# Editing a nanobody against a Lacticaseibacillus hydrocarbon binding protein

Target, a hydrocarbon binding protein from Lacticaseibacillus: MANSYKDLLNLSATGPLFGQLMLRDLLLPDLLGQETESITYWAGRSLARRLPVVEDDLTELFARVGFGILTPATSKRHQRMYTLSGTTVETRIANFEAPDFRIEAGFLAQSLQQELGCVVEAHETVDRHKKTITLTAVIDEKTPQPKTESHISLAEL

Starting binder, a nanobody (VHH) of 126 residues: EVQLVESGGGLVQPGGSLRLSCAASGFNFEYKIMSWVRQAPGKGLEWIGRIDINGDTAYNPSLKSLVTISRDNSKNTLYLQMNSLRAEDTATYYCARVLWFDDDDEEDQLPGMKYWGQGTTVTVSS

Predicted structure:
């Protein structure tokens, strides 16, 4: 159980990274308790509805919002896999027993769902040796969902 | 509008080296995963490699010892360094924004890339 605010102070991280770790990995679980994972997944999906980007722009958006470096891996008919990596991800994995990546999973699922027009759910798998996350989006082509008609163009921002 | 312009091709002798450039405009280059592909005359596209936004690279295993991909985000420019060139490296070389990888087993190309340039031709001949 990651439970020590003083352990955060032993990190050499400062500024935005320190704040993210405190908020995401200590404070938010303290506030949400046992429901943290279900709530943060839904929060990620809600965030994606407010930030509708196409799949081509997901790497840029993940980097800009500070989730990490999202790299496409394997694409199959019923699933798409991504690696989430970078300093933020490594630091969170290194310093917490169960860092929550459910916001990222929910964001990915909803982004794909609203682009593809069918149900998408996602889950994360931690690789503590490589200090990376695999995000696996599972696509249910048989269950229709609304598509978004307008996307944010990150090139124009 | 998105533009990718390759340059630096030309005639080179076997065993020589060449550095290709790709000037990017119309998008946030620093936040895009970029790749190089090539097409030999009469052949399909062959994936050379990619570079992510932090500069980490992955290469086609058959070309790994011959090529190096780099980027300069301050100049919106992608580079391909090629060494020890052979006649079979004669091709048109393209830079592109990565959309998706095909199945893991199809490591030699990235079909369906959304934006790519006109290409620059490299001829390896004495």
């Amino acid at each position: 159980m990651a439970n020590s605010y003083k352990d955060l102070l032993n990190l050499s991280a400062t500024g935005p990274l320190f704040g993210q770790l405190m908020l995401r990995d200590l404070l938010l679980p303290d506030l949400l308790g046992q429901e943290t994972e279900s709530i943060t997944y839904w929060a990620g999906r809600s965030l994606a509805r407010r930030l509708p980007v196409v799949e081509d722009d997901l790497t840029e958006l993940f980097a800009r919002v500070g989730f990490g470096i999202l790299t496409p891996a394997t694409s199959k008919r019923h699933q798409r896999m991504y690696t989430l990596s970078g300093t933020t991800v490594e630091t969170r994995i290194a310093n917490f027993e169960a860092p929550d990546f459910r916001i990222e999973a929910g964001f990915l699922a909803q982004s794909l769902q609203q682009e593809l027009g069918c149900v998408v759910e996602a889950h994360e798998t931690v690789d503590r040796h490589k200090k990376t996350i695999t995000l696996t989006a599972v696509i249910d082509e048989k269950t229709p969902q609304p598509k978004t008609e307008s996307h944010i163009s990150l090139a124009e921002l | 509008e998105v533009q990718l312009v390759e340059s630096g091709g030309g005639l080179v002798q076997p065993g020589g080296s060449l550095r290709l450039s790709c000037a990017a405009s119309g998008f946030n280059f620093e936040y895009k995963i970029m790749s190089w592909v090539r097409q030999a005359p009469g052949k399909g596209l062959e994936w050379i490699g990619r570079i992510d936004i932090n500069g980490d690279t992955a290469y086609n295993p058959s070309l790994k010892s011959l090529v190096t991909i780099s980027r300069d985000n301050s100049k919106n420019t992608l580079y391909l360094q090629m060494n020890s060139l052979r006649a079979e490296d004669t091709a048109t070389y393209y830079c592109a924004r990565v959309l998706w990888f095909d199945d893991d087993d199809e490591e030699d190309q990235l079909p369906g890339m959304k934006y790519w340039g006109q290409g620059t031709t490299v001829t390896v001949s004495s």

The site combines helix and strand. The target's helices supply an acidic patch (E55, D56, D57, E60 and E115) along with T59 and A63, while its strands supply I69 through S75, R80 and Y82. Numbering is sequential along each chain and follows no antibody scheme; CDR1, CDR2 and CDR3 are the binder's variable loops.

All structures and outcomes here are computed predictions, plausible but untested by experiment.

## Candidate 1: K32->Y/L99->K

The predicted effect of K32->Y/L99->K on affinity is strongly beneficial. The starting design has no reliable placement on the target, whereas this candidate settles into one. In CDR1, the binder's Y32 lies against the target's D57 and E60 and hydrogen bonds to both. In CDR3, K99 only grazes the target's D56, though its positive charge may suit the acidic surroundings.

The edits arrive together, so neither can take the credit alone. Both are carried forward in the running best.

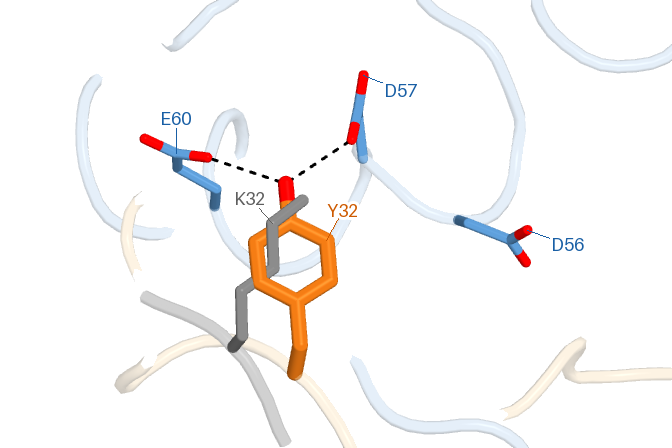
K32->Y, with the old side chain in gray, the new one in orange and the target's D56, D57 and E60 in blue. The close-ups each come from a single predicted structure, whose polar contacts are dashed; only those that persist from model to model count as bonds in the text.

## Candidate 2: I53->M/K114->H

Given I53->M/K114->H, the candidate is expected to fall far short of the running best in binding. The binder's I53, in CDR2, rests on the target's I69 and T71, and its K114, in CDR3, brushes the target's V54 and D56. After the edits, no dependable pose remains. Methionine is more flexible than isoleucine, and histidine is mostly uncharged, so either looser packing or lost charge could be responsible.

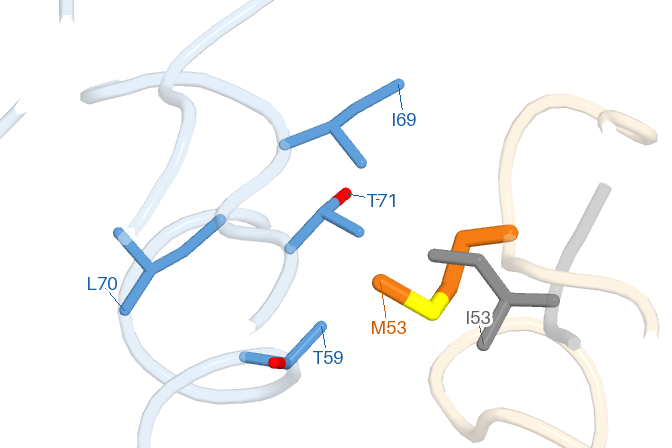
I53->M beside the target's T59, I69, L70 and T71.

## Candidate 3: Y32->N

The modelled effect of Y32->N on binding is negative. Tyrosine's packing and hydrogen bonds with the target's D57 and E60 give way to a faint contact with E60, probably because asparagine is too short to reach as far.

The binder also shifts. Its N28 gains a hydrogen bond to the backbone of target L154, its Y31 trades target T59 for R64, its I33 picks up T59, and its I53 leaves target T71. The new contacts apparently do not make up for the lost ones.

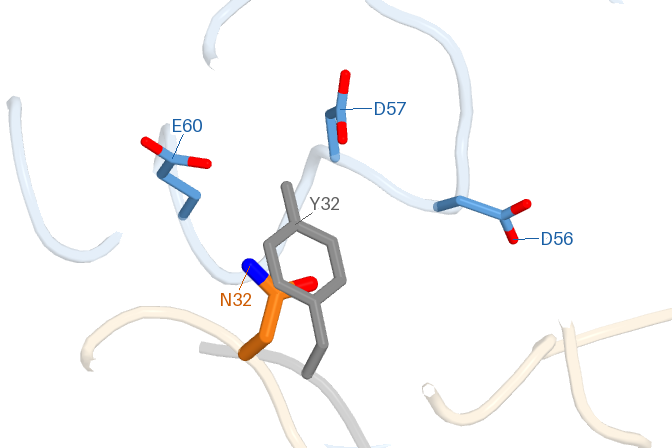
Y32->N with the target's D56, D57 and E60.

## Candidate 4: N28->Y/Y31->N

Computed against the running best, N28->Y/Y31->N is strongly negative for binding. In CDR1, the binder's N28 hydrogen bonds to the target's E60, and its Y31 covers the target's T59, E60 and A63. The edited binder has no clear placement. A bulky ring replaces a small hydrogen bonding group while another ring is taken off the helix, and either change could do the damage.

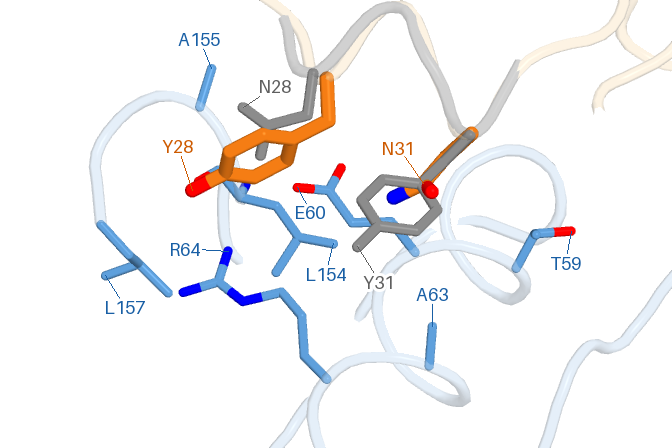
N28->Y/Y31->N laid onto the earlier design's pose, with target residues including T59, E60, A63 and R64.

## Candidate 5: Q109->N

After Q109->N, predicted binding remains comparable. Neither glutamine nor the shorter asparagine keeps a steady contact with the target from this CDR3 position, which plausibly explains the indifference. The edit is not carried forward.

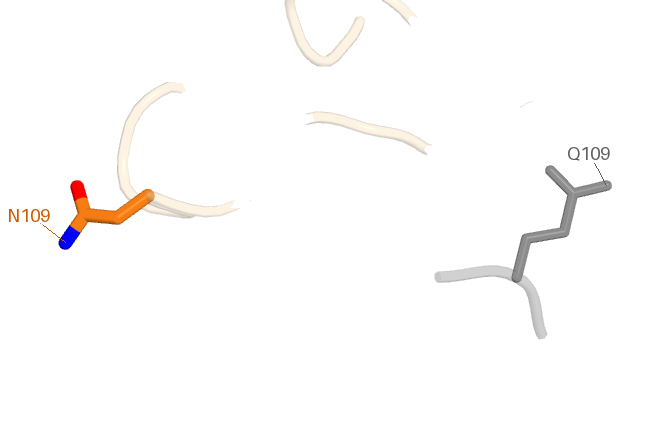
Q109->N, with the old binder laid onto the new pose and no target residue near enough to draw.

## Candidate 6: Y31->T

The expected effect of Y31->T on affinity is severely detrimental. The binder loses the ring that lies across the target's T59, E60 and A63, and its pose becomes uncertain. Threonine keeps a hydroxyl but offers much less surface, suggesting that this helix face needs a broad side chain. The same need could account for candidate 4.

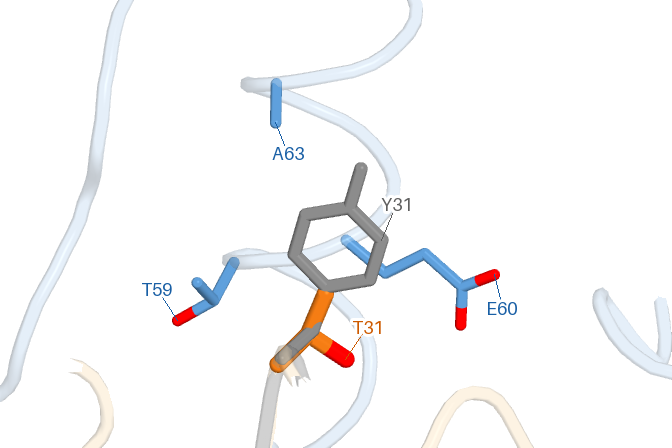
Y31->T laid onto the earlier design's pose, beside the target's T59, E60 and A63.

## Candidate 7: Y32->K/F101->Y

With Y32->K/F101->Y, the candidate is expected to bind far less well than the running best. The first edit removes the tyrosine bonded to the target's D57 and E60. The second adds a hydroxyl to a CDR3 ring nestled among the target's P72, S75, R80 and Y82. No convincing complex forms, and this pair alone cannot tell us how the blame divides.

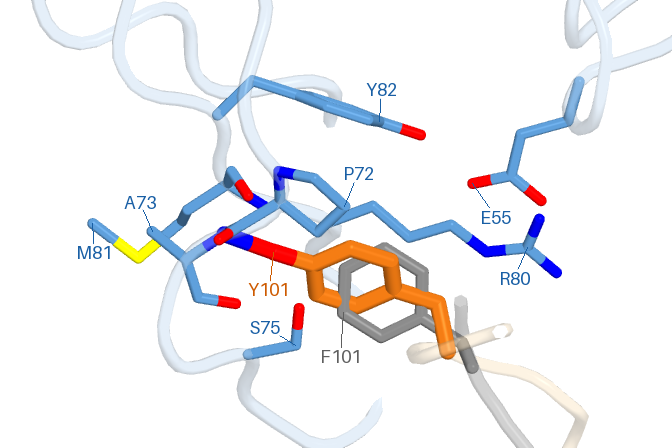
F101->Y among target residues including P72, S75, R80 and Y82.

## Candidate 8: F101->I

The predicted effect of F101->I on binding is negative. Isoleucine keeps contact with the target's P72, adds T74 and forms a backbone-to-backbone hydrogen bond with S75, but gives up the packing against R80 and Y82. A flat ring probably fits those side chains better than a branched group does.

The pose moves too. The binder's Y31 leaves target T59 and E60 for I69, its Y32 meets T59 but loses the hydrogen bond to target D57, and its R97 gains one to the backbone of target D56.

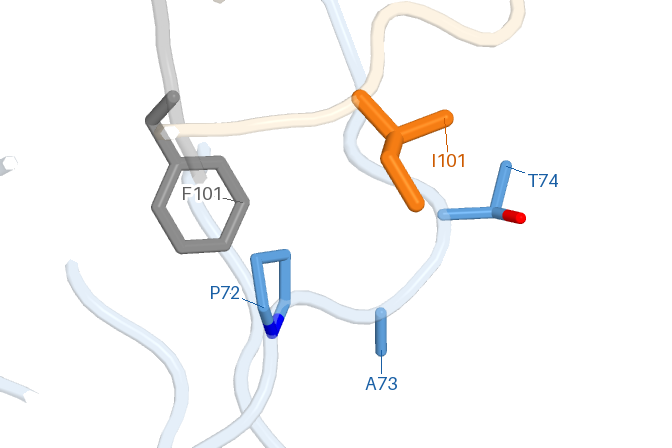
F101->I, with the old binder laid onto the new pose, near the target's P72, A73 and T74.

## Candidate 9: F101->Y

Compared with the running best, F101->Y alone is computed to be strongly negative for binding. Where phenylalanine fits against the target's P72, S75, R80 and Y82, tyrosine leaves the binder without a settled pose. Its hydroxyl may lack room, or may be buried without a partner. This edit would suffice to explain candidate 7, and it costs more than isoleucine despite looking more conservative.

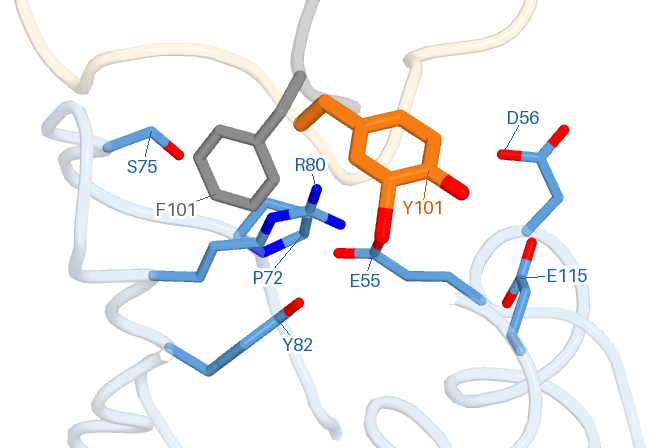
F101->Y with target residues including E55, P72, R80 and Y82.

## Candidate 10: Y31->T/I33->L

After Y31->T/I33->L, modelled binding deteriorates sharply. In the running best, the binder's Y31 covers the target's T59, E60 and A63, and its I33, also in CDR1, touches the target's P72. The candidate cannot be placed reliably. Since Y31->T already does this alone, we learn only that leucine at binder position 33 does not rescue it.

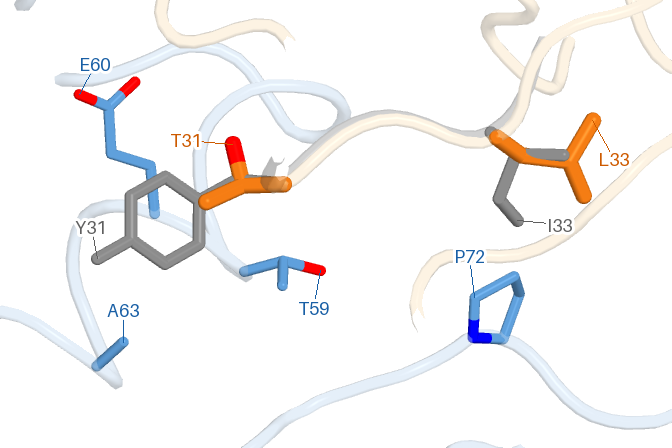
Y31->T/I33->L laid onto the earlier design's pose, with the target's T59, E60, A63 and P72.

## Candidate 11: V98->A

For affinity, V98->A is predicted to be highly detrimental. The binder's V98, in CDR3, has only a glancing contact with the target's D56, yet alanine leaves the pose undefined. The contacts do not explain so large a loss. Valine may support the shape of the loop from within.

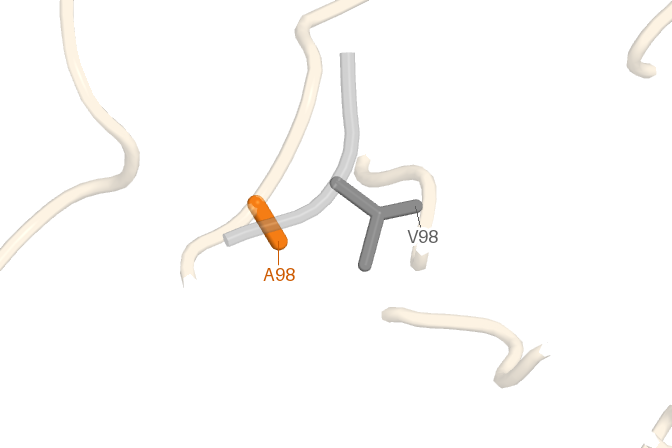
V98->A, with no target residue close enough to be shown.

## Candidate 12: W100->T

Given W100->T, the candidate is expected to trail the running best by a wide margin in binding. The binder's W100, in CDR3, reaches from the target's helical E55 and T59 to its strand residues L70, P72 and Y82, with a backbone hydrogen bond to D56. With threonine, no clear binding mode emerges. A small side chain presumably cannot span both parts of the site.

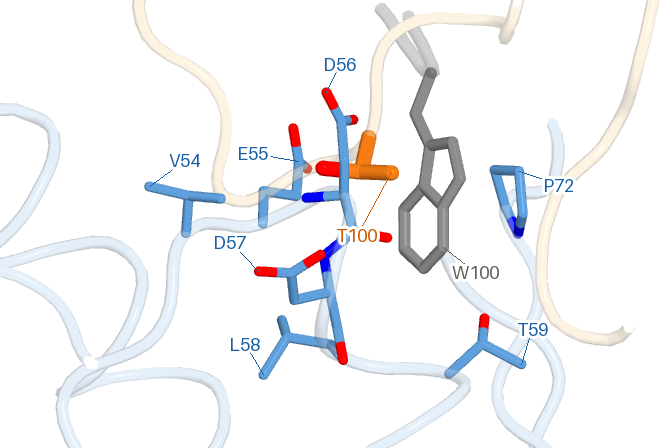
W100->T laid onto the earlier design's pose, with the target's V54 through T59 and P72.

## Candidate 13: V98->H/W100->H

Set against the running best, V98->H/W100->H has a strongly negative computed outcome for binding. The binder gives up the valine near the target's D56 and the tryptophan bridging helix and strand, and loses its defined pose. Histidine is aromatic, but smaller and more polar than tryptophan, and it may also fit poorly in place of valine. The two effects cannot be separated here.

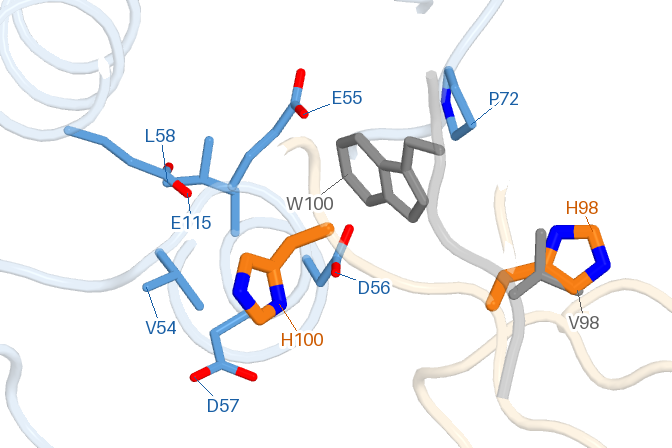
V98->H/W100->H laid onto the earlier design's pose, with the target's V54 through L58, P72 and E115.

## Candidate 14: N28->M/W100->L

The modelled effect of N28->M/W100->L on binding is strongly negative, and no trustworthy pose is found. Methionine cannot reproduce the hydrogen bond from the binder's N28 to the target's E60. Leucine is hydrophobic but probably too small to cover tryptophan's footprint between target E55 and Y82. Either loss may matter, although every replacement of the binder's W100 so far accompanies a large predicted drop.

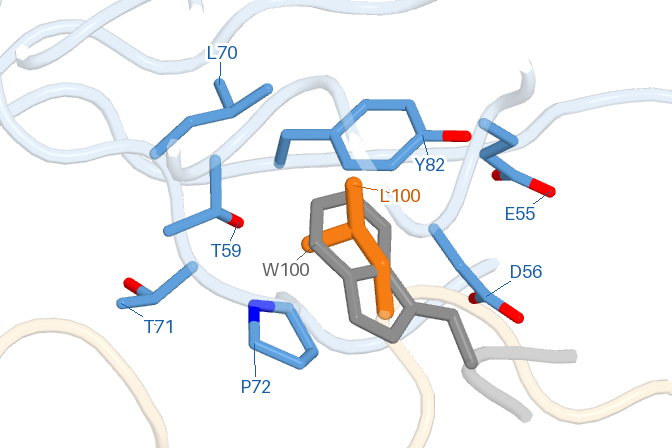
W100->L among target residues including E55, T59, L70, P72 and Y82.

## Candidate 15: D102->L/K114->R

After D102->L/K114->R, predicted binding improves. The binder's K114 only skims the target's V54 and D56, whereas R114 lies against V54 and forms salt bridges with D56 and E115. Also in CDR3, D102 has no lasting target contact, and L102 lightly touches the target's R80. The binder's W100 exchanges its backbone hydrogen bond to target D56 for packing against that residue.

Arginine's broad charged group can engage neighbouring carboxylates together, which is an attractive explanation, but neither edit is tested alone. Both are carried forward in the new running best.

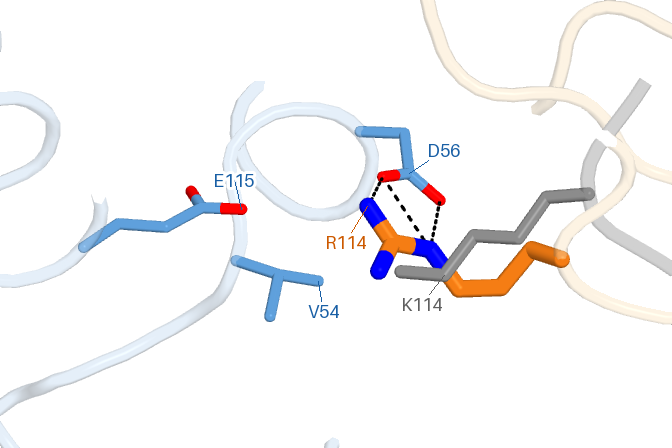
K114->R with the target's V54, D56 and E115.

## Candidate 16: F27->M

The expected effect of F27->M on affinity is beneficial. Both side chains make only marginal contact with the target's A155 from this CDR1 position, so the contacts leave the gain unexplained. A flexible methionine might let the loop settle more comfortably. The edit joins the running best.

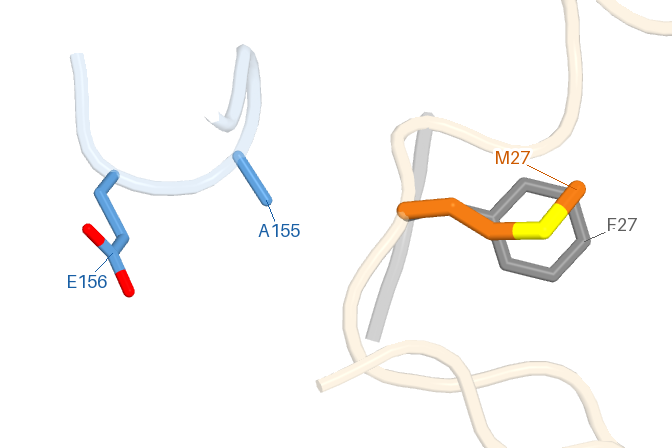
F27->M near the target's A155 and E156.

## Candidate 17: Y32->F

Given Y32->F, the candidate is expected to fall far below the running best in binding. The binder's Y32 now rests against the target's D56, D57 and E60 and hydrogen bonds to D57 and E60. Phenylalanine keeps the ring, yet the binder no longer finds a definite position. Only the hydroxyl is removed, so its hydrogen bonding is very likely central to what tyrosine offers here.

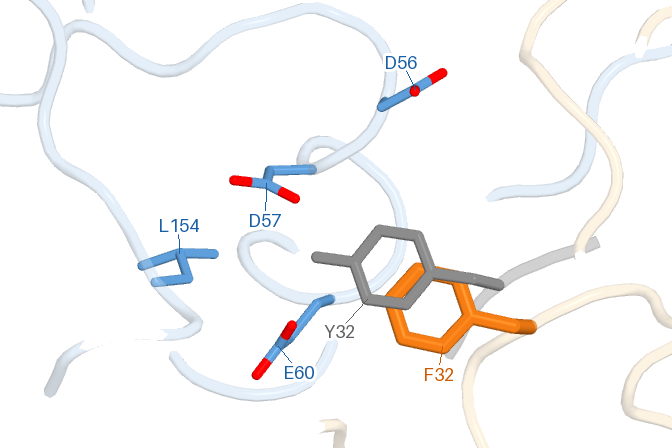
Y32->F with the target's D56, D57, E60 and L154.

## Candidate 18: N28->R/R97->H

The predicted effect of N28->R/R97->H on binding is strongly negative. Beforehand, the binder's N28 hydrogen bonds to the target's E60, and its R97, in CDR3, forms salt bridges with the target's D56 and D57. Afterwards, the pose is unresolved. Histidine probably lacks the charge and reach for those bridges, and arginine may be too bulky at position 28, but neither edit is isolated.

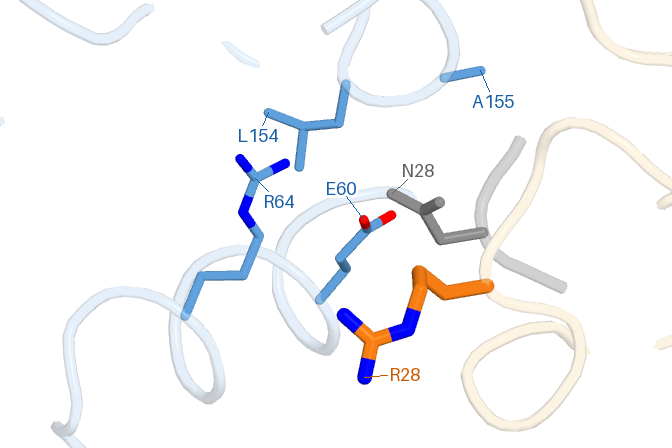
N28->R beside the target's E60, R64, L154 and A155.

## The final design

The overall best is candidate 16, which carries F27->M/K32->Y/L99->K/D102->L/K114->R. It has a well-defined modelled interface and is predicted to bind far better than the starting design.

Final sequence: EVQLVESGGGLVQPGGSLRLSCAASGMNFEYYIMSWVRQAPGKGLEWIGRIDINGDTAYNPSLKSLVTISRDNSKNTLYLQMNSLRAEDTATYYCARVKWFLDDDEEDQLPGMRYWGQGTTVTVSS

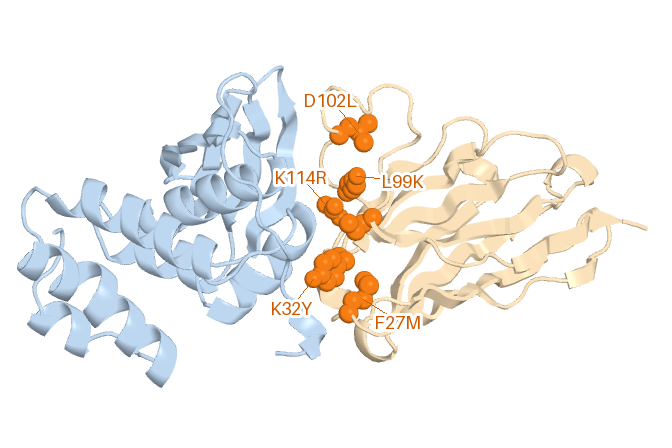
The whole final complex, with the target in pale blue, the binder in pale orange and the side chains that differ from the start as orange spheres.

## What this target wants from a binder

At the target's acidic patch, the predictions favor hydrogen bond donors and well-placed positive charge. The clearest case is the binder's Y32, which seems to need both its reach and its hydroxyl to engage target D57 and E60. The binder's N28 adds a hydrogen bond, and its R97 and R114 add salt bridges, though evidence for these positions comes only from paired edits.

For packing, the predictions favor large aromatic side chains on the binder: Y31 on the helix, W100 between helix and strands, and F101 against target P72, R80 and Y82. The binder's I33 and I53 add nonpolar contacts with target P72 and T71 respectively, and its D103 pairs with target R80. Its D104 sits near the like-charged target E141, a possible liability that no candidate tests.

The predictions argue against shrinking the binder's aromatics at positions 31, 32, 100 and 101, removing the hydroxyl at 32 or adding one at 101. They also favor valine at 98 and methionine at 27, even though both residues scarcely meet the target.